A cysteine, the second of two in a row, sits among the nonpolar and acidic side chains of the site studied here on a DsrE family protein from Listeria. The starting design was an 86-residue helical minibinder that could not be docked with confidence. All structures were modelled, and every outcome reflects a computed assessment of the interface, with no affinity measured.

Target sequence: MNILLHINDAERFPMLRSNIKNLTKAEFDGTITVVANGGAVKKYYEEDERKFLEAFAERVEFIACCNSLAANHLYAEDLPPMIEIVPNGILEVVERQAEGYGYIKV

Starting binder sequence: MKRSRAEARAIYQKLFIYFYKQALKAYRKEFKEFNLSQEERNIRMHQASLIYRRRAKGGGPVEQLEKAFRELLELVARIREEYESQ

Structure prediction before any mutation:
């Protein structure tokens, strides 16, 4: 089973972290994919989130929307290396749902 | 199979991330030298991230790591090929 966690708001990142930790504790063995849109993409650049992102980089697929990066004046080449990039986060969400991902709005 | 898969995957991913960081440095150099717009940079970074998705997440033998890094370097080299002829 594949889970898609969709986050748009930077202030929801604590809930995102909790969701990921709880899925791991539940021994969920499917894929965990995060798509960040809007202001949430800023969190990928924050030092205080780096340890979490690194700790879960192997288990979780962290994705940033390029359009959202541009809107926030952030450059994709400056992202941590484990953060994946897609041109349009909304289209990525739709494509993953078509592949059978379970959608969860954070 | 009898050797820890987690250990092998962690080694592979650590090496891949190291090489990916080197490729990112090369991208930044070419982006700056040829003054690529953010749209042009995003196209190249998206292409690089597809390689990351395919190669890094699943792990694999060392031979696949070398191939992945060569693919990244080829993408970077195409920037110079495209813009030097202009």
């Amino acid at each position: 089973m594949n889970i898609l966690l969709h986050i748009n708001d930077a202030e929801r990142f604590p809930m995102l972290r909790s969701n990921i930790k709880n899925l791991t504790k539940a021994e969920f063995d499917g894929t965990i994919t995060v798509v960040a849109n809007g202001g949430a993409v800023k969190k990928y650049y924050e030092e205080d989130e780096r340890k979490f992102l690194e700790a879960f980089a192997e288990r979780v697929e962290f994705i940033a929307c390029c359009n959202s990066l541009a809107a926030n004046h952030l450059y994709a080449e400056d992202l941590p290396p484990m953060i994946e990039i897609v041109p349009n986060g909304i289209l990525e969400v739709v494509e993953r749902q078509a592949e059978g991902y379970g959608y969860i709005k954070v | 199979m009898k050797r820890s898969r987690a250990e092998a995957r962690a080694i592979y991913q650590k090496l891949f991330i190291y090489f990916y960081k080197q490729a990112l440095k090369a991208y930044r150099k070419e982006f700056k030298e040829f003054n690529l717009s953010q749209e042009e940079r995003n196209i190249r970074m998206h292409q690089a991230s597809l390689i990351y998705r395919r190669r890094a997440k699943g792990g694999g033998p060392v031979e696949q790591l070398e191939k992945a890094f060569r693919e990244l370097l080829e993408l970077v080299a195409r920037i110079r090929e495209e813009y030097e002829s202009q």

The first mutant combined Arg28Lys in binder helix 1 with Asn42Trp and Met45Asn in helix 2, and it ranked worse than the start. Neither design had a reliable binding mode, so no contact could account for the drop.

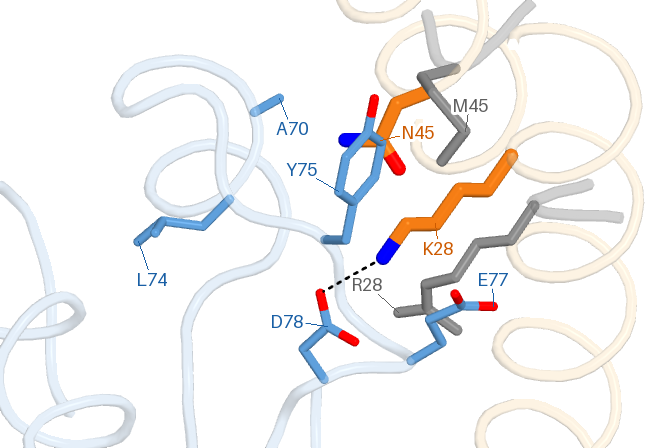
Arg28Lys and Met45Asn near target Leu74, Tyr75 and Glu77, with the old binder laid onto the new pose, old side chains gray, new ones orange and target residues blue. Here and below, any dashes link polar atoms that lie close in one sampled model; only those that persist from model to model count as bonds in the text.

Arg28Lys alone also scored below the start. It kept the positive charge on a smaller end group, and the binder's placement remained uncertain.

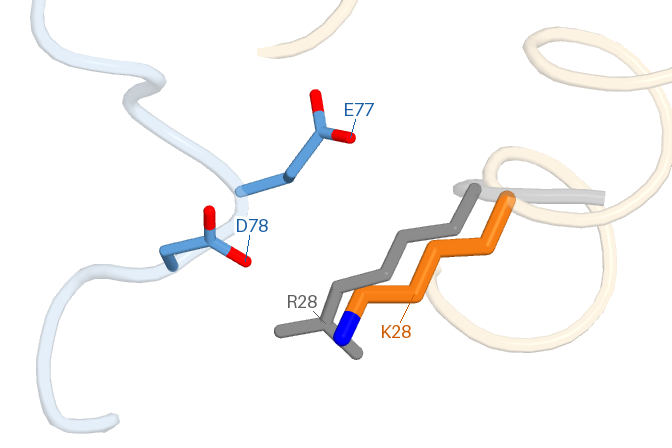
Arg28Lys with target Glu77 and Asp78.

With Arg5Pro, predicted affinity fell. Proline may have disturbed the beginning of helix 1, although there was no dependable model of the complex to support this.

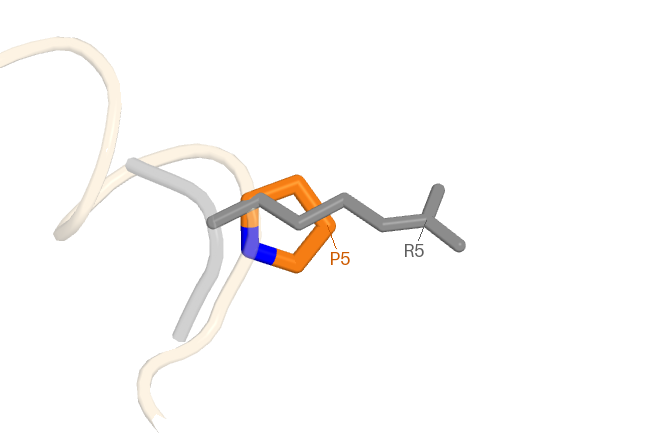
Arg5Pro, with the old binder laid onto the new pose and no target residue near enough to draw.

Tyr20Ile, His46Tyr and Arg53His together ranked worse than the start. They removed an aromatic ring from helix 1, and enlarged a ring and gave up a charge on helix 2. The docking stayed unresolved, and their effects could not be separated.

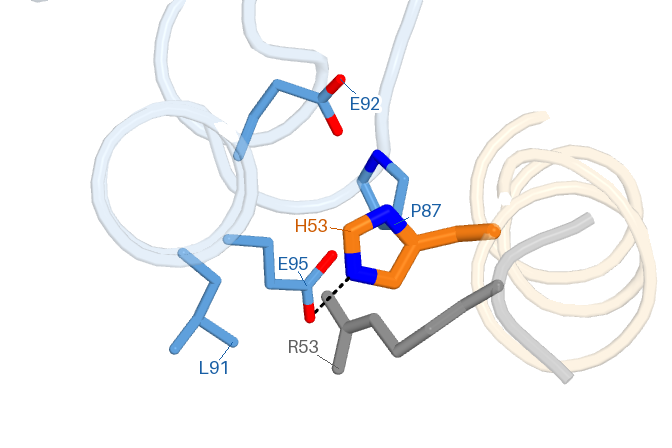
Arg53His near target Pro87, Leu91, Glu92 and Glu95, with the old binder laid onto the new pose.

A mutant carrying Gln13Lys, Asn35Gly and Met45Ile scored below the start. It added a charge to helix 1, flexibility to the following loop and a branched side chain to helix 2, without yielding any trustworthy contacts to interpret.

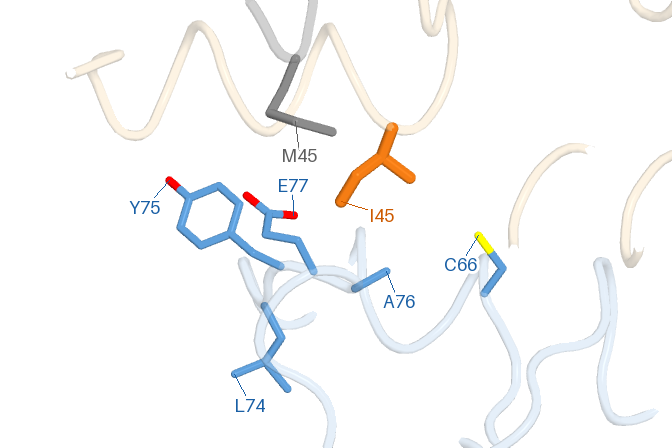
Met45Ile near target Cys66, Ala76 and Glu77, with the old binder laid onto the new pose.

His46Leu raised predicted affinity greatly and became the current lead. The binder now took up a well-defined position, with Leu46 of helix 2 nestled against target Cys66, Ile85, Val86 and Pro87. This patch is nonpolar, and leucine probably suited it because, unlike histidine, it has no polar ring atoms that need hydrogen-bond partners when buried. All subsequent mutants were built on this background.

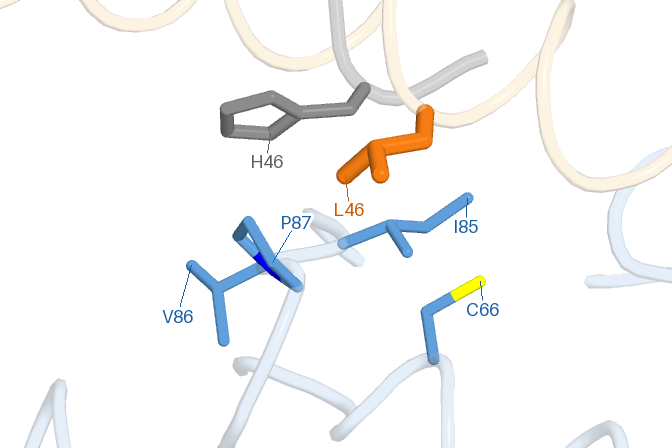
His46Leu with target Cys66, Ile85, Val86 and Pro87.

Pro61Asn ranked far worse than the current lead. Pro61, in binder helix 3, had made no consistent contact with the target, yet the mutant could no longer be placed reliably. The proline may have helped set the start of its helix, but the contacts offered no explanation.

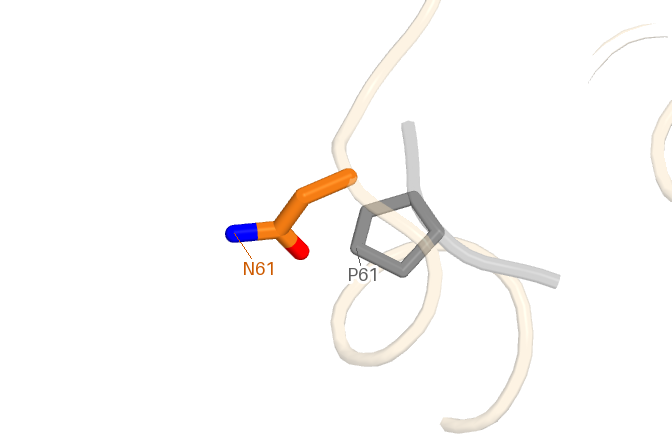
Pro61Asn laid onto the earlier design's pose, with no target residue near enough to draw.

Ser49Asn scored below the current lead. Ser49, on helix 2, had rested against target Ile85 and hydrogen-bonded to its backbone. Asparagine kept both interactions and also reached target Glu84, while binder Leu24 settled against target Glu77. The added contacts did not translate into a gain, perhaps because the smaller serine fitted more comfortably beside the target strand.

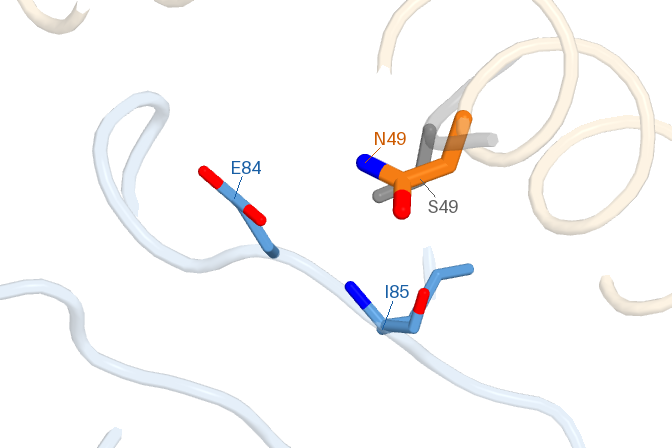
Ser49Asn with target Glu84 and Ile85.

Predicted affinity fell sharply with Arg80Glu. This helix 3 position had no regular partner on the target, but the binding mode became uncertain. Reversing the charge could have made the binder less complementary to an acidic site or disturbed its own helices.

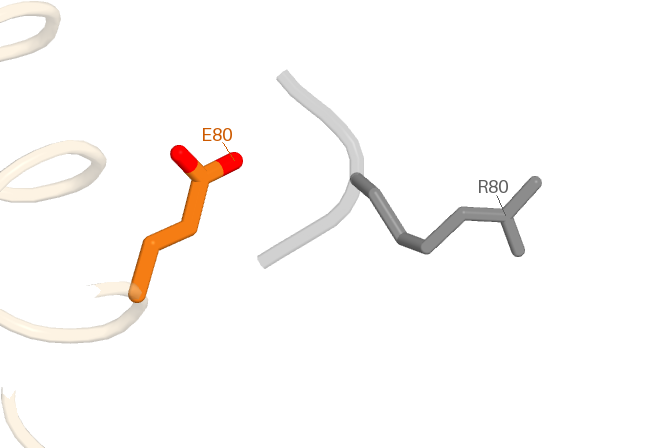
Arg80Glu laid onto the earlier design's pose, with no target residue near enough to draw.

Phe16Leu ranked far worse as well. The helix 1 phenylalanine had not engaged the target consistently, so lost contacts did not explain why the docking became unreliable. Its ring may have supported the binder's own packing.

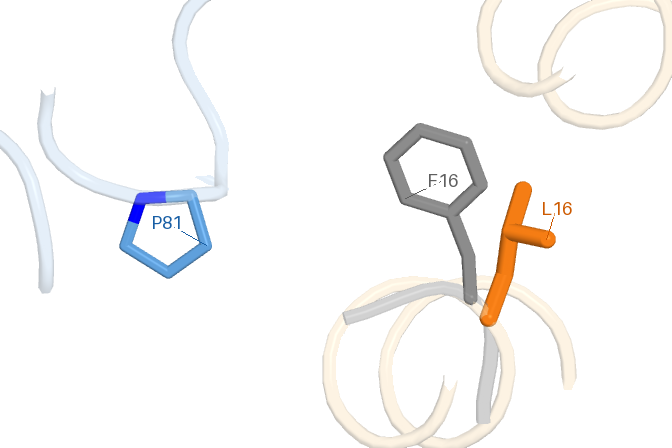
Phe16Leu with target Pro81.

Met45Lys scored far below the current lead. Met45, next to Leu46 on helix 2, had lain against target Ala76 and Glu77, and lysine left no clear binding mode. Although a glutamate was nearby, this position seemed to call for nonpolar packing, where a charged tip would be costly to bury.

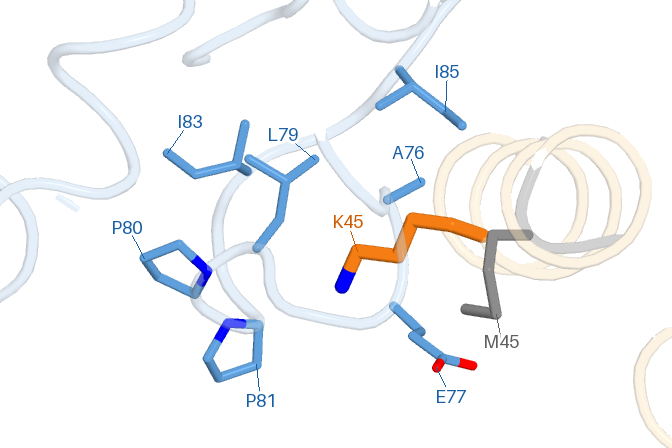
Met45Lys with target Ala76, Glu77, Leu79, Pro81 and Ile85.

Arg5Glu brought a large fall in predicted affinity. Arg5 had formed no lasting target contact, and the mutant's placement was doubtful. As with Arg80Glu, longer-range repulsion from the acidic site was a possible cause that the contacts could not confirm.

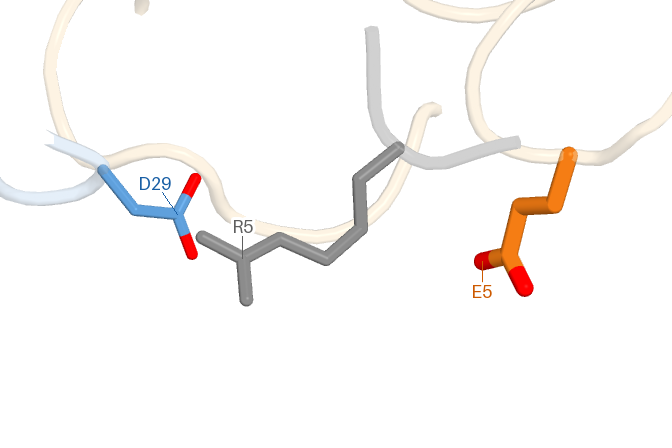
Arg5Glu near target Asp29, laid onto the earlier design's pose.

The combination of Ala10Leu, Gln13Met and Arg53Asp ranked far worse. In the current lead, binder Ala10 had grazed target Glu58, binder Gln13 had leaned on the same glutamate, and binder Arg53 had lain against target Glu84. The mutant had no dependable docking. An aspartate among target carboxylates was a plausible liability, but the two hydrophobic substitutions could also have contributed.

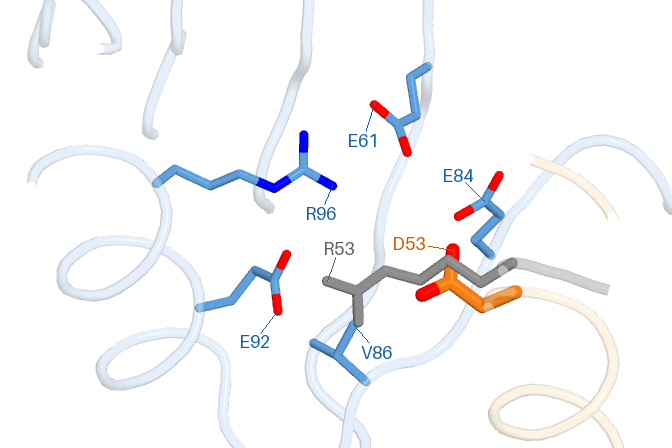
Arg53Asp near target Glu61, Glu84, Glu92 and Arg96, laid onto the earlier design's pose.

Tyr20Phe lowered predicted affinity steeply. Tyr20, on helix 1, had sat against target Pro81, and removing just its hydroxyl left the binder's position unsettled. This suggested a polar role for the hydroxyl, although no hydrogen bond from it to the target was evident in the current lead.

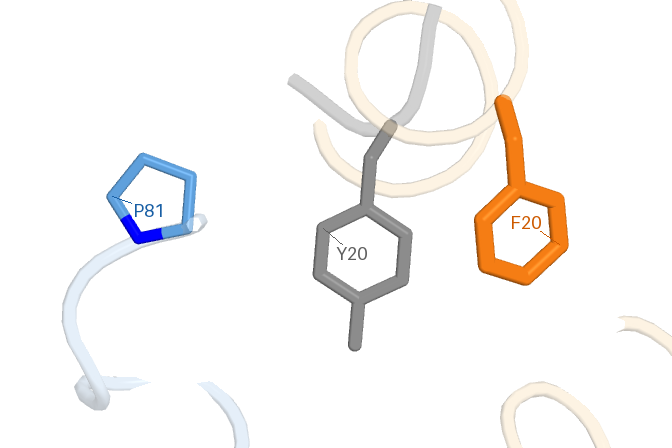
Tyr20Phe with target Pro81.

Phe31Lys scored far below the current lead. The ring of Phe31, late in helix 1, had covered target Glu77. Lysine might in principle have paired with that glutamate, but no reliable complex emerged, suggesting that the broad nonpolar surface mattered more than an added charge.

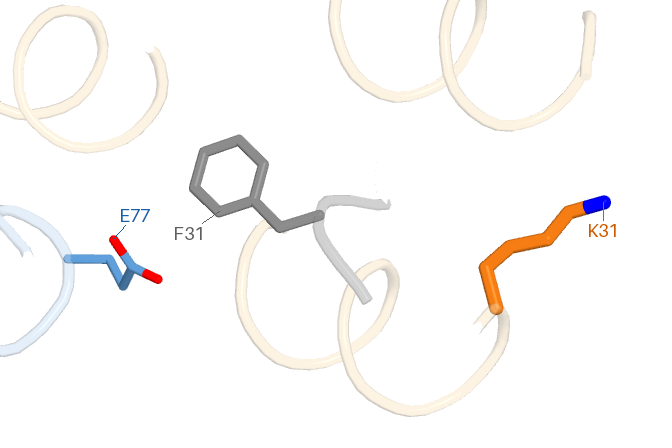
Phe31Lys near target Glu77, laid onto the earlier design's pose.

Together, Gln13Asn, Gln38Phe and Leu46Ile ranked far worse. Binder Gln13 had touched target Glu58, while binder Gln38 had hydrogen-bonded to the backbone of target His73 and lain against His73 and Tyr75. Phenylalanine could not supply that side-chain bond, asparagine shortened the reach at position 13, and isoleucine reshaped the contact with the Cys66 patch. Any of these could have cost the binder its defined placement.

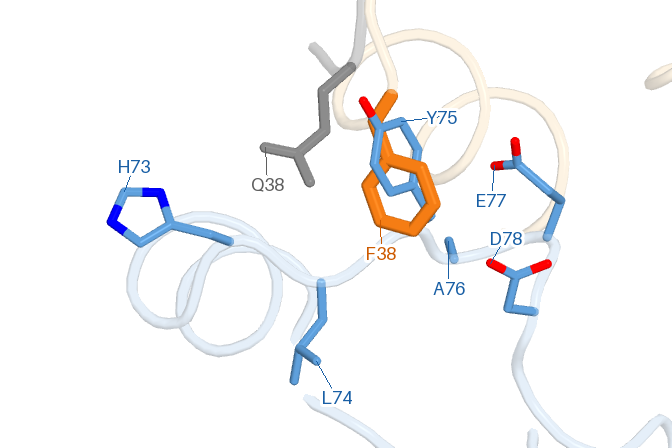
Gln38Phe near target His73, Leu74 and Tyr75, laid onto the earlier design's pose.

With Gln13Lys, Lys14Arg and Leu24Val, all on helix 1, predicted affinity rose greatly, and the mutant became the current lead. Where glutamine had touched only target Glu58, Lys13 lay along target Ala57, Glu58 and Met82, hydrogen-bonded to the Met82 backbone and formed a salt bridge with Glu84. Binder Arg14 turned a glancing contact with target Glu58 into a salt bridge, and binder Val24 sat against target Glu77, which leucine had only brushed. Better charge pairing was a likely contributor, though no substitution was tested alone. Gln13Lys had also appeared in an earlier mutant that scored below the start, with different partners and without Leu46.

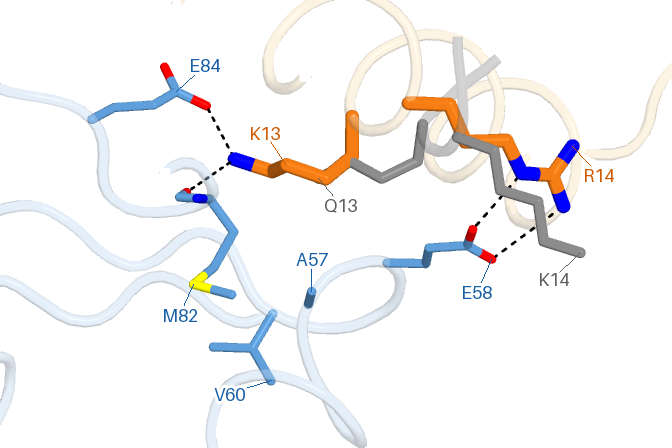
Gln13Lys and Lys14Arg with target Ala57, Glu58, Met82 and Glu84.

That mutant was the best design overall. It carried Gln13Lys, Lys14Arg, Leu24Val and His46Leu, ranked far better than the start and had a confidently modelled interface.

Final binder sequence: MKRSRAEARAIYKRLFIYFYKQAVKAYRKEFKEFNLSQEERNIRMLQASLIYRRRAKGGGPVEQLEKAFRELLELVARIREEYESQ

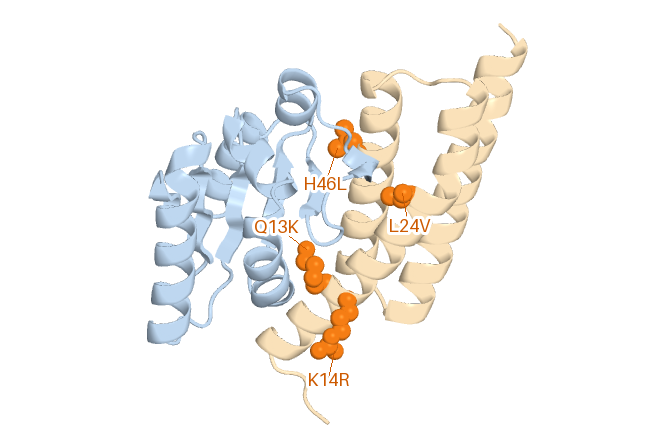
The final complex, with the target pale blue, the binder pale orange and side chains that differ from the start shown as orange spheres.

The predictions favored a nonpolar center with polar and positively charged residues around it. Leucine at binder position 46, facing target Cys66, Ile85, Val86 and Pro87, was the only gain traced to a single substitution. Around it, the models preferred methionine at 45 against target Ala76, a small serine at 49 bonding to the target Ile85 backbone, and phenylalanine at 31 over target Glu77. Tyrosine was favored at 20, where in the final model it lay on target Pro81 and Ile85 and hydrogen-bonded to the Ala76 backbone. Binder Gln38 and Asn42 supplied further bonds to the target backbone between His73 and Ala76.

The target's glutamates were met by long basic side chains from the binder: Lys13 paired with Glu84, Arg14 with Glu58, Arg41 with Glu77, and Arg53 with Glu61 and Glu84. The charge match was imperfect, since binder Arg9 and Arg53 lay near target Arg59 and Arg96, respectively. The predictions argued against lysine at binder positions 31 and 45, glutamate in place of Arg5 or Arg80, and loss of the Tyr20 hydroxyl. They also favored keeping binder Phe16 and Pro61, whose replacement was costly even though neither had been in regular contact with the target when tested.